# Side-chain swaps in a nanobody directed at a rhodanese domain

The target is a rhodanese domain-containing protein from Oceanidesulfovibrio, and the sequence used may represent a single domain of it. The site combines helical surface with neighbouring loops and part of a strand.

Target sequence: MNEKTQQFVETMKKNAANLQAPDYYGEFGETLDKPSHQPDVERTPPRTLKPLLDDTVVIDVQESGSEKVKGAVSVNPKNYDWLIGQKQENHYVVVDDQPGESRAEVVAQHMISRNFPFVTILEGGISAWKDAGFATEAR

Starting nanobody: EVQLVESGGGLVQAGGSLGLSCSASGLTSGILLSGWYRQAPGKQREFVARIWGNGRINYADTVKGRFTISRDNAKNTVYLQMNSLKPEDTAVYYCSSVYEGSDRYWGQGTLVTVSS

Predicted starting complex, target first:
Amino acid sequence: MNEKTQQFVETMKKNAANLQAPDYYGEFGETLDKPSHQPDVERTPPRTLKPLLDDTVVIDVQESGSEKVKGAVSVNPKNYDWLIGQKQENHYVVVDDQPGESRAEVVAQHMISRNFPFVTILEGGISAWKDAGFATEAR
Amino acid sequence: EVQLVESGGGLVQAGGSLGLSCSASGLTSGILLSGWYRQAPGKQREFVARIWGNGRINYADTVKGRFTISRDNAKNTVYLQMNSLKPEDTAVYYCSSVYEGSDRYWGQGTLVTVSS
């Protein structure tokens, strides 16, 4: 887990320890977050992401499954508490297990709407990552 | 396929400045990332600075405000300007780059020694 991802995880732990929900939990919520009317977020192929793992915060938004991209951080896509206080200048790649990366699209669009300008989606999600033979770890 | 060569290392007094360069040769199209890492004797290699193909820059907290990374795309050269140097900055400095469709490349390193 790279230093940017470690900082990301520490910020998530601080948010959870406060035991206070931010105003925007549980919804993909404001009208700007609806994916059906937004341009598709740029995709990053697995072969492009692989050499960039040490420089990127990989966000795992799978609902189920036993494996994630090695070094990724798993988040709850229904509650954006994990995003509070995160560095907007970091590069993020969102990883999904859904066809067409539909859950990742919603999460990435929300991050962009919160002034995170450097967010992409892993093309083909966790399945394409595994098909390329790249490392995973337990979720 | 790509060779990275660092230059500019040497001995400098604490509080001084030093500029490093990293020249790339070979098939260098489609730059995604250039960066600097350092390794002090007996320690793990650590991140110093990176510049992405779109121009976005990241620094390690220990060097923010003192070091500046830049890139000249026409010369395929990445620079690290190091100011207000401390003895703790003593290390071998490595440049690294990633290109479209490639694995990560590393240079052989250049020694920076900061004396008190």

All structures and binding effects described here are calculated, and none is measured. Numbering runs sequentially along each chain, without an antibody numbering scheme.

In the starting model, binder Leu33, Trp52 and Val98 rest against target Leu52, while binder Tyr37, Arg50 and Arg104 make polar contacts with target Asp55. Each round makes one or more swaps in the template, the best design so far, and is compared with it.

## Round 1: G101D

G101D, in CDR3, is predicted to leave binding about the same, and the template stays. Binder Gly101 only grazes target Arg47, as does the aspartate. An acid could pair with that arginine, but no salt bridge forms in the model.

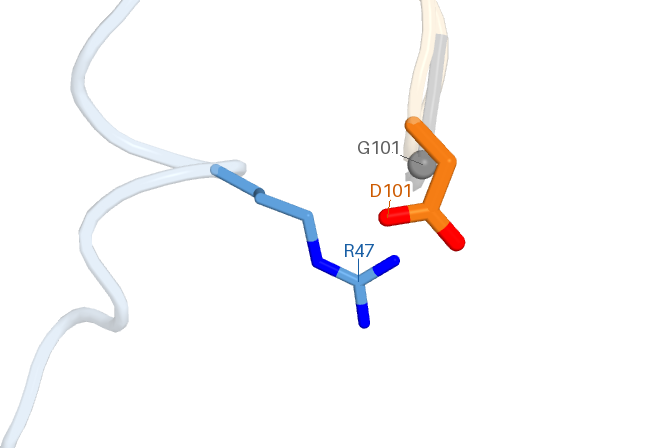
G101D near target Arg47, with the old side chain in gray, the new one in orange and target residues in blue. The close-ups each come from a single predicted structure, whose polar contacts are dashed; the text follows the consensus of the predictions, so the two can differ.

## Round 2: L32F and N54R

L32F in CDR1 and N54R in CDR2 together give what is expected to be a weaker binder, which is set aside. Binder Leu32 lightly brushes target Thr48 and Leu52, and binder Asn54 has no steady partner. The variant cannot be placed reliably on the target. Both swaps add bulk, but their effects cannot be separated.

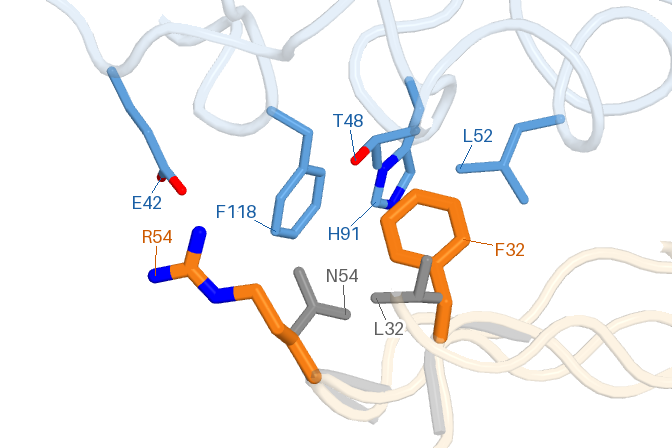
L32F and N54R overlaid on the template's pose, with target Thr48, Leu52, His91 and Phe118.

## Round 3: R104G

R104G, in CDR3, is predicted to impair binding and is not kept. Binder Arg104 forms a salt bridge with target Asp55 and a hydrogen bond to the backbone of target Pro51. Glycine has no side chain to supply either, which probably explains why the variant's position becomes uncertain.

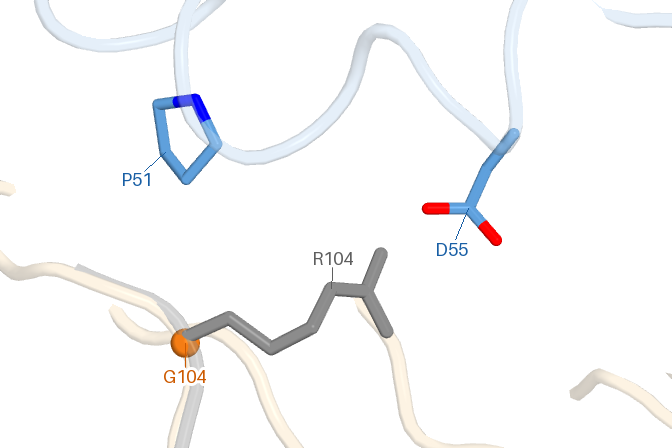
R104G overlaid on the template's pose, with target Pro51 and Asp55.

## Round 4: N54S and R56T

For the CDR2 swaps N54S and R56T, the predicted effect is positive, and both enter the template. Binder Ser54, like the asparagine, makes no lasting contact. Binder Arg56 lies against target His91 and Phe118, whereas threonine keeps only Phe118. A shorter, neutral residue may suit this spot, although neither swap can be credited alone.

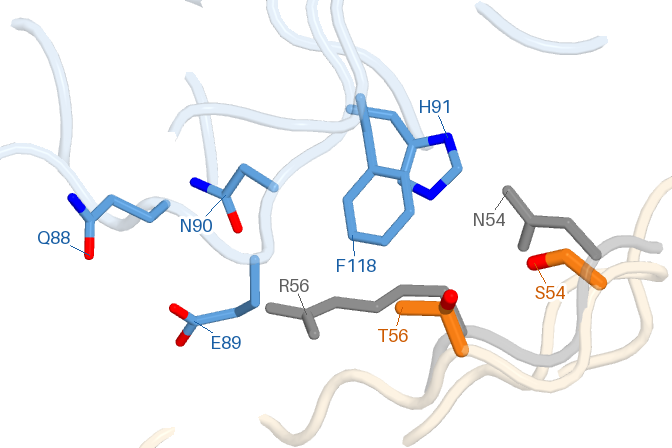
N54S and R56T with target Glu89, His91 and Phe118.

## Round 5: V98L

V98L, in CDR3, is expected to make a much weaker binder, so valine stays. Binder Val98 sits against target Pro51 and Leu52, and with leucine no dependable binding arrangement emerges. Both residues are hydrophobic, which suggests that the extra length or different branching is the difficulty.

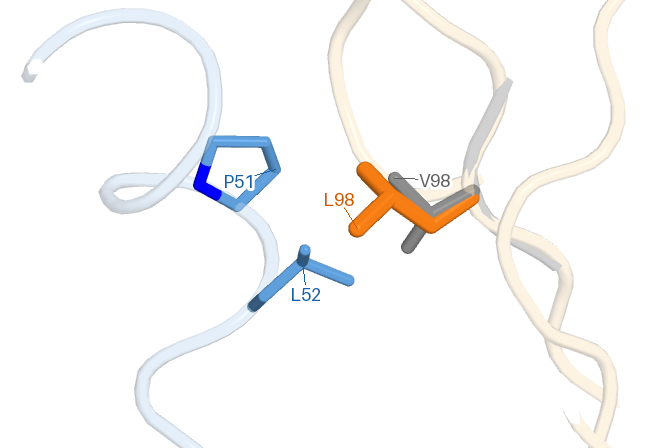
V98L overlaid on the template's pose, with target Pro51 and Leu52.

## Round 6: T56S

T56S is predicted to improve binding and is carried forward. Serine retains threonine's contact with target Phe118 and adds a hydrogen bond to target His91, perhaps because losing the methyl group lets the hydroxyl reorient. Binder Trp52 also gains a hydrogen bond to that histidine, and binder Lys64 a salt bridge with target Glu89. Binder Arg50 no longer lies close to the similarly charged target Lys4.

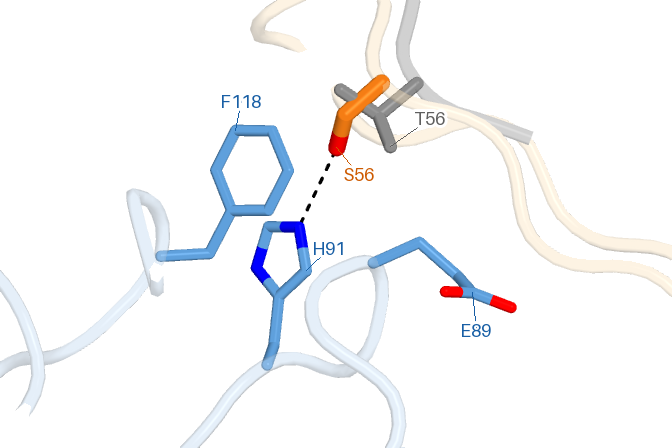
T56S with target Glu89, His91 and Phe118.

## Round 7: R104H

The predicted effect of R104H is strongly negative, and the template is unchanged. Binder Arg104 pairs with target Asp55, while the histidine variant has no well-defined pose. Histidine is shorter and mostly uncharged at neutral pH. Taken with the glycine result, this points to a need for arginine's reach and charge.

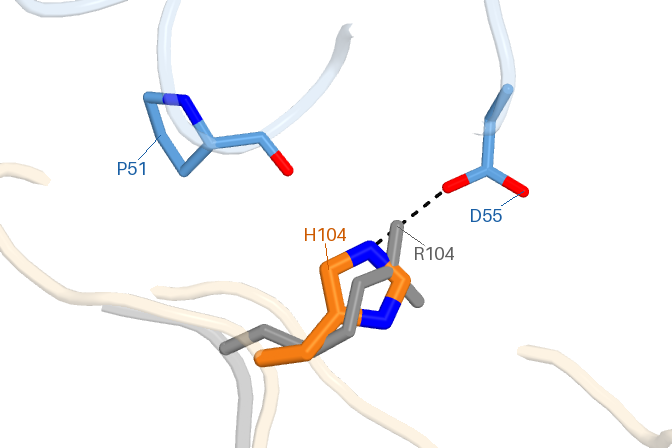
R104H with target Pro51 and Asp55.

## Round 8: L33M

With L33M, in CDR1, predicted binding is essentially unchanged, and leucine is retained. Methionine, a flexible hydrophobic residue of similar size, lies against target Leu52 and Asp55 just as leucine does. A close approach between the positive charges of binder Lys64 and target Lys87 disappears, without evident benefit.

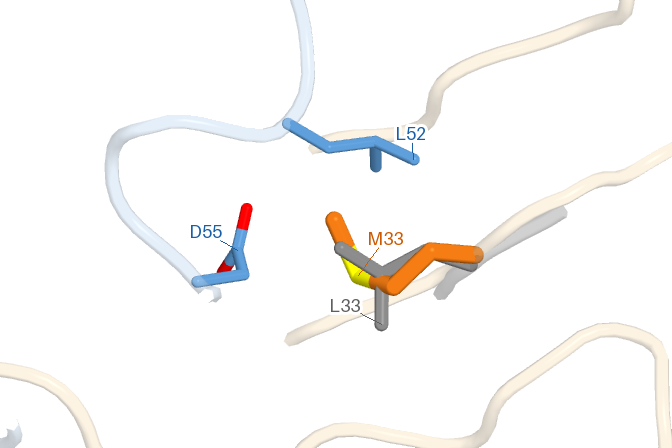
L33M with target Leu52 and Asp55.

## Round 9: S56N and V98Y

Combining S56N with V98Y is predicted to impair binding severely, and neither is kept. In the template, binder Ser56 engages target His91 and Phe118, and binder Val98 covers target Pro51 and Leu52. The variant's placement is unreliable. Crowding by tyrosine would agree with the leucine result at position 98, but the asparagine may also contribute.

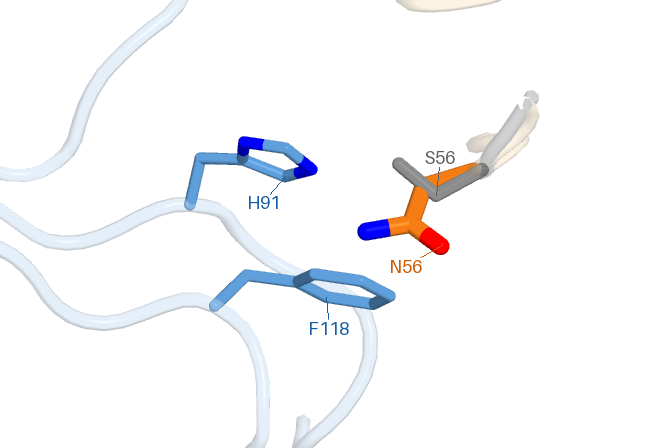
S56N overlaid on the template's pose, with target His91 and Phe118.

## Round 10: S54G and S56I

The variant carrying S54G and S56I is expected to be a weaker binder and is dropped. Binder position 54 still has no steady partner. Isoleucine touches target Phe118 but cannot replace serine's hydrogen bond to target His91.

Binder Phe47 and Tyr59 also lose their contacts with target Lys4, binder Asn58 loses its bond to the target Glu89 backbone, and binder Arg50 again approaches that lysine. The missing hydroxyl at position 56 is a plausible cause, though glycine could also loosen the loop.

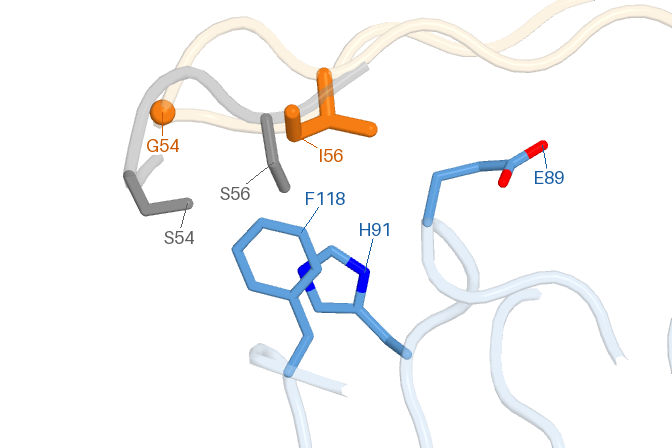
S54G and S56I with target Glu89, His91 and Phe118.

## Round 11: L33G

L33G has a large negative predicted effect, so the template stands. Glycine removes the side chain that rests on target Leu52 and Asp55, and the model no longer settles on a pose. Since methionine is tolerated, the position seems to need nonpolar bulk.

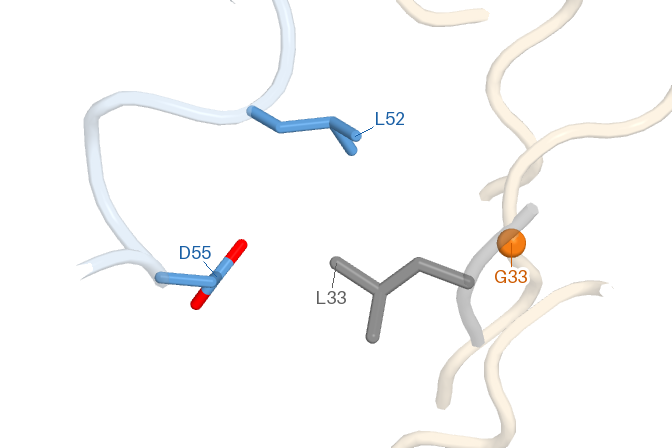
L33G with target Leu52 and Asp55.

## Round 12: V98E and D103I

V98E and D103I, both in CDR3, yield what is expected to be a far weaker binder, and both are discarded. Binder Val98 contacts target Pro51 and Leu52, while binder Asp103 only skims the proline. No trustworthy pose remains. A charge on this nonpolar patch is probably costly, but the glutamate is not tested alone.

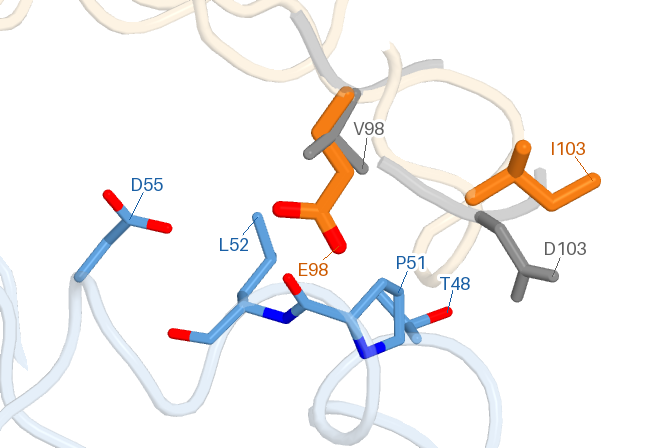
V98E and D103I overlaid on the template's pose, with target Thr48, Pro51, Leu52 and Asp55.

## Round 13: L33H

L33H is predicted to impair binding sharply and is not adopted. Where leucine fits against target Leu52 and Asp55, histidine leaves the complex poorly defined. Volume alone therefore seems insufficient, and a flat, polar ring may fit less well than leucine or methionine.

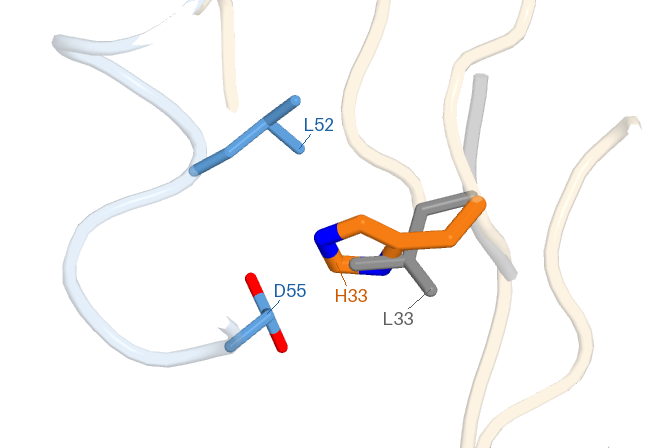
L33H overlaid on the template's pose, with target Leu52 and Asp55.

## Round 14: N58L and R104G

For N58L in CDR2 together with R104G, the predicted effect is markedly negative, and the template remains. Binder Asn58 hydrogen-bonds to the target Glu89 backbone, and binder Arg104 pairs with target Asp55. Neither new side chain can do the same, and the pose is uncertain. R104G alone is unfavorable in round 3, so the leucine's share is unclear.

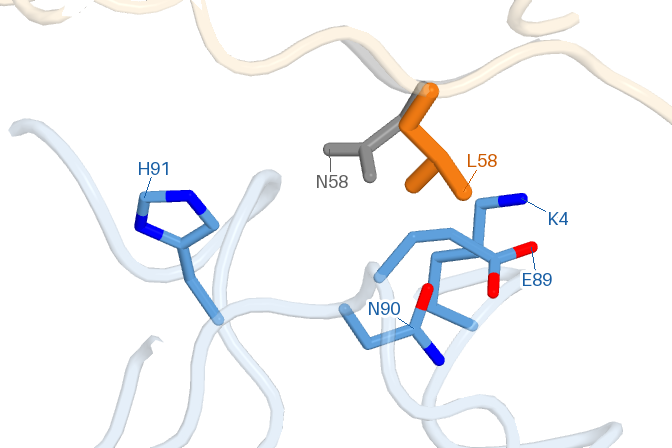
N58L overlaid on the template's pose, with target Lys4, Glu89, Asn90 and His91.

## Round 15: R50T

R50T, in CDR2, is expected to give a much stronger binder, which becomes the template. Binder Arg50 lies against target Asp55 and forms a salt bridge with it, whereas threonine hardly reaches that residue or target Lys4.

Elsewhere, binder Asn58 gains a hydrogen bond to target Lys4, and the binder Phe47 backbone gains one to target Glu3. In exchange, binder Leu33 leaves target Leu52, binder Trp52 and Tyr59 lose hydrogen bonds to target His91 and Lys4 respectively, and binder Glu46 nears the like-charged target Glu3. Removing a long, positive side chain may let the target's N-terminal helix settle better, outweighing the lost salt bridge.

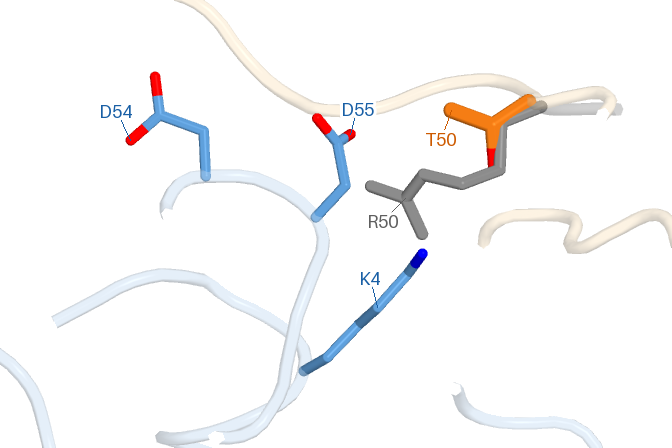
R50T with target Lys4, Asp54 and Asp55.

## Round 16: L32I and T50R

Together, L32I and T50R are predicted to impair binding greatly, and neither is retained. Binder Ile32 makes firmer contact with target Leu52 than leucine does, and arginine restores the salt bridge to target Asp55. Binder Leu33 and Trp52 recover their lost contacts, but the hydrogen bonds gained in round 15 vanish. This near reversal implicates the arginine, although the isoleucine's effect is not isolated.

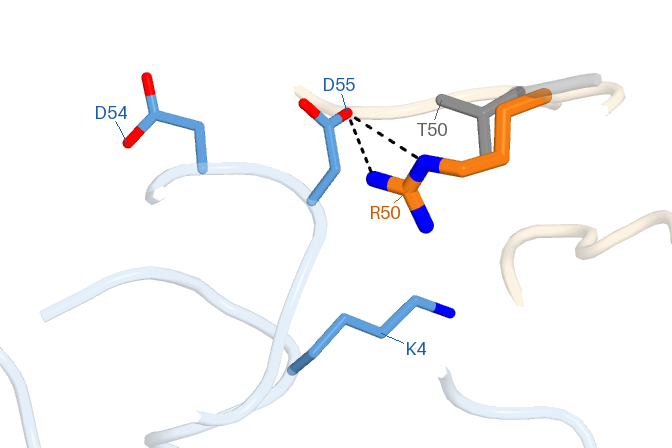
T50R with target Lys4, Asp54 and Asp55.

## Round 17: S56N and N58H

With S56N and N58H, the design is expected to be a much weaker binder, so the template stays. Binder Asn56 preserves serine's contacts with target His91 and Phe118. Binder His58 keeps the hydrogen bonds to target Lys4 and the Glu89 backbone, but rests against target Glu89 and Asn90 instead of Lys4. Binder Leu33 regains target Leu52. These modest changes do not explain so large a predicted loss.

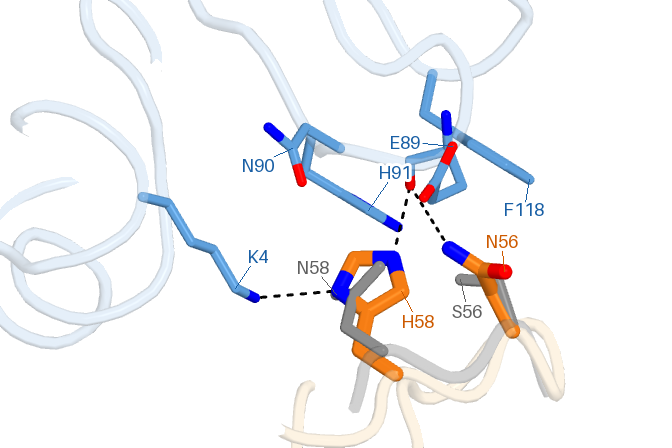
S56N and N58H with target Lys4, Glu89, Asn90, His91 and Phe118.

## The final design and what the predictions favor

The best design overall comes from round 15 and carries R50T, N54S and R56S relative to the start. It is expected to be a much stronger binder than the starting nanobody, and its interface is modelled with confidence.

Final sequence: EVQLVESGGGLVQAGGSLGLSCSASGLTSGILLSGWYRQAPGKQREFVATIWGSGSINYADTVKGRFTISRDNAKNTVYLQMNSLKPEDTAVYYCSSVYEGSDRYWGQGTLVTVSS

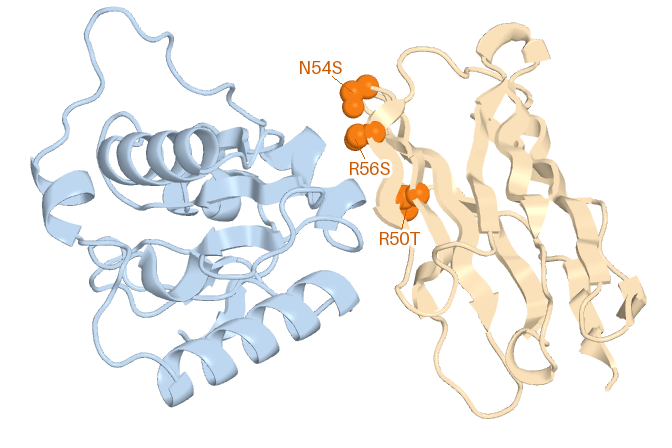
The final complex, with the target in pale blue, the binder in pale orange and side chains that differ from the start as orange spheres.

Around target Pro51, Leu52 and Asp55, the predictions favor compact valine at binder position 98, leucine or methionine at 33, and arginine at 104 to reach the aspartate. Binder Tyr37 and Trp52, never varied, add a hydrogen bond and aromatic packing respectively.

In CDR2, they favor small, neutral, polar residues: threonine at 50, serine at 56 beside target His91 and Phe118, and asparagine at 58 between target Lys4 and Glu89. The binder's framework also contributes, with Phe47 meeting target Glu3 and Lys4, and Asp61 meeting target Gln7 and Lys87.

The predictions argue against enlarging binder Val98, putting glycine or histidine at 33 or 104, and keeping arginine at 50, even though it offers a salt bridge to the target.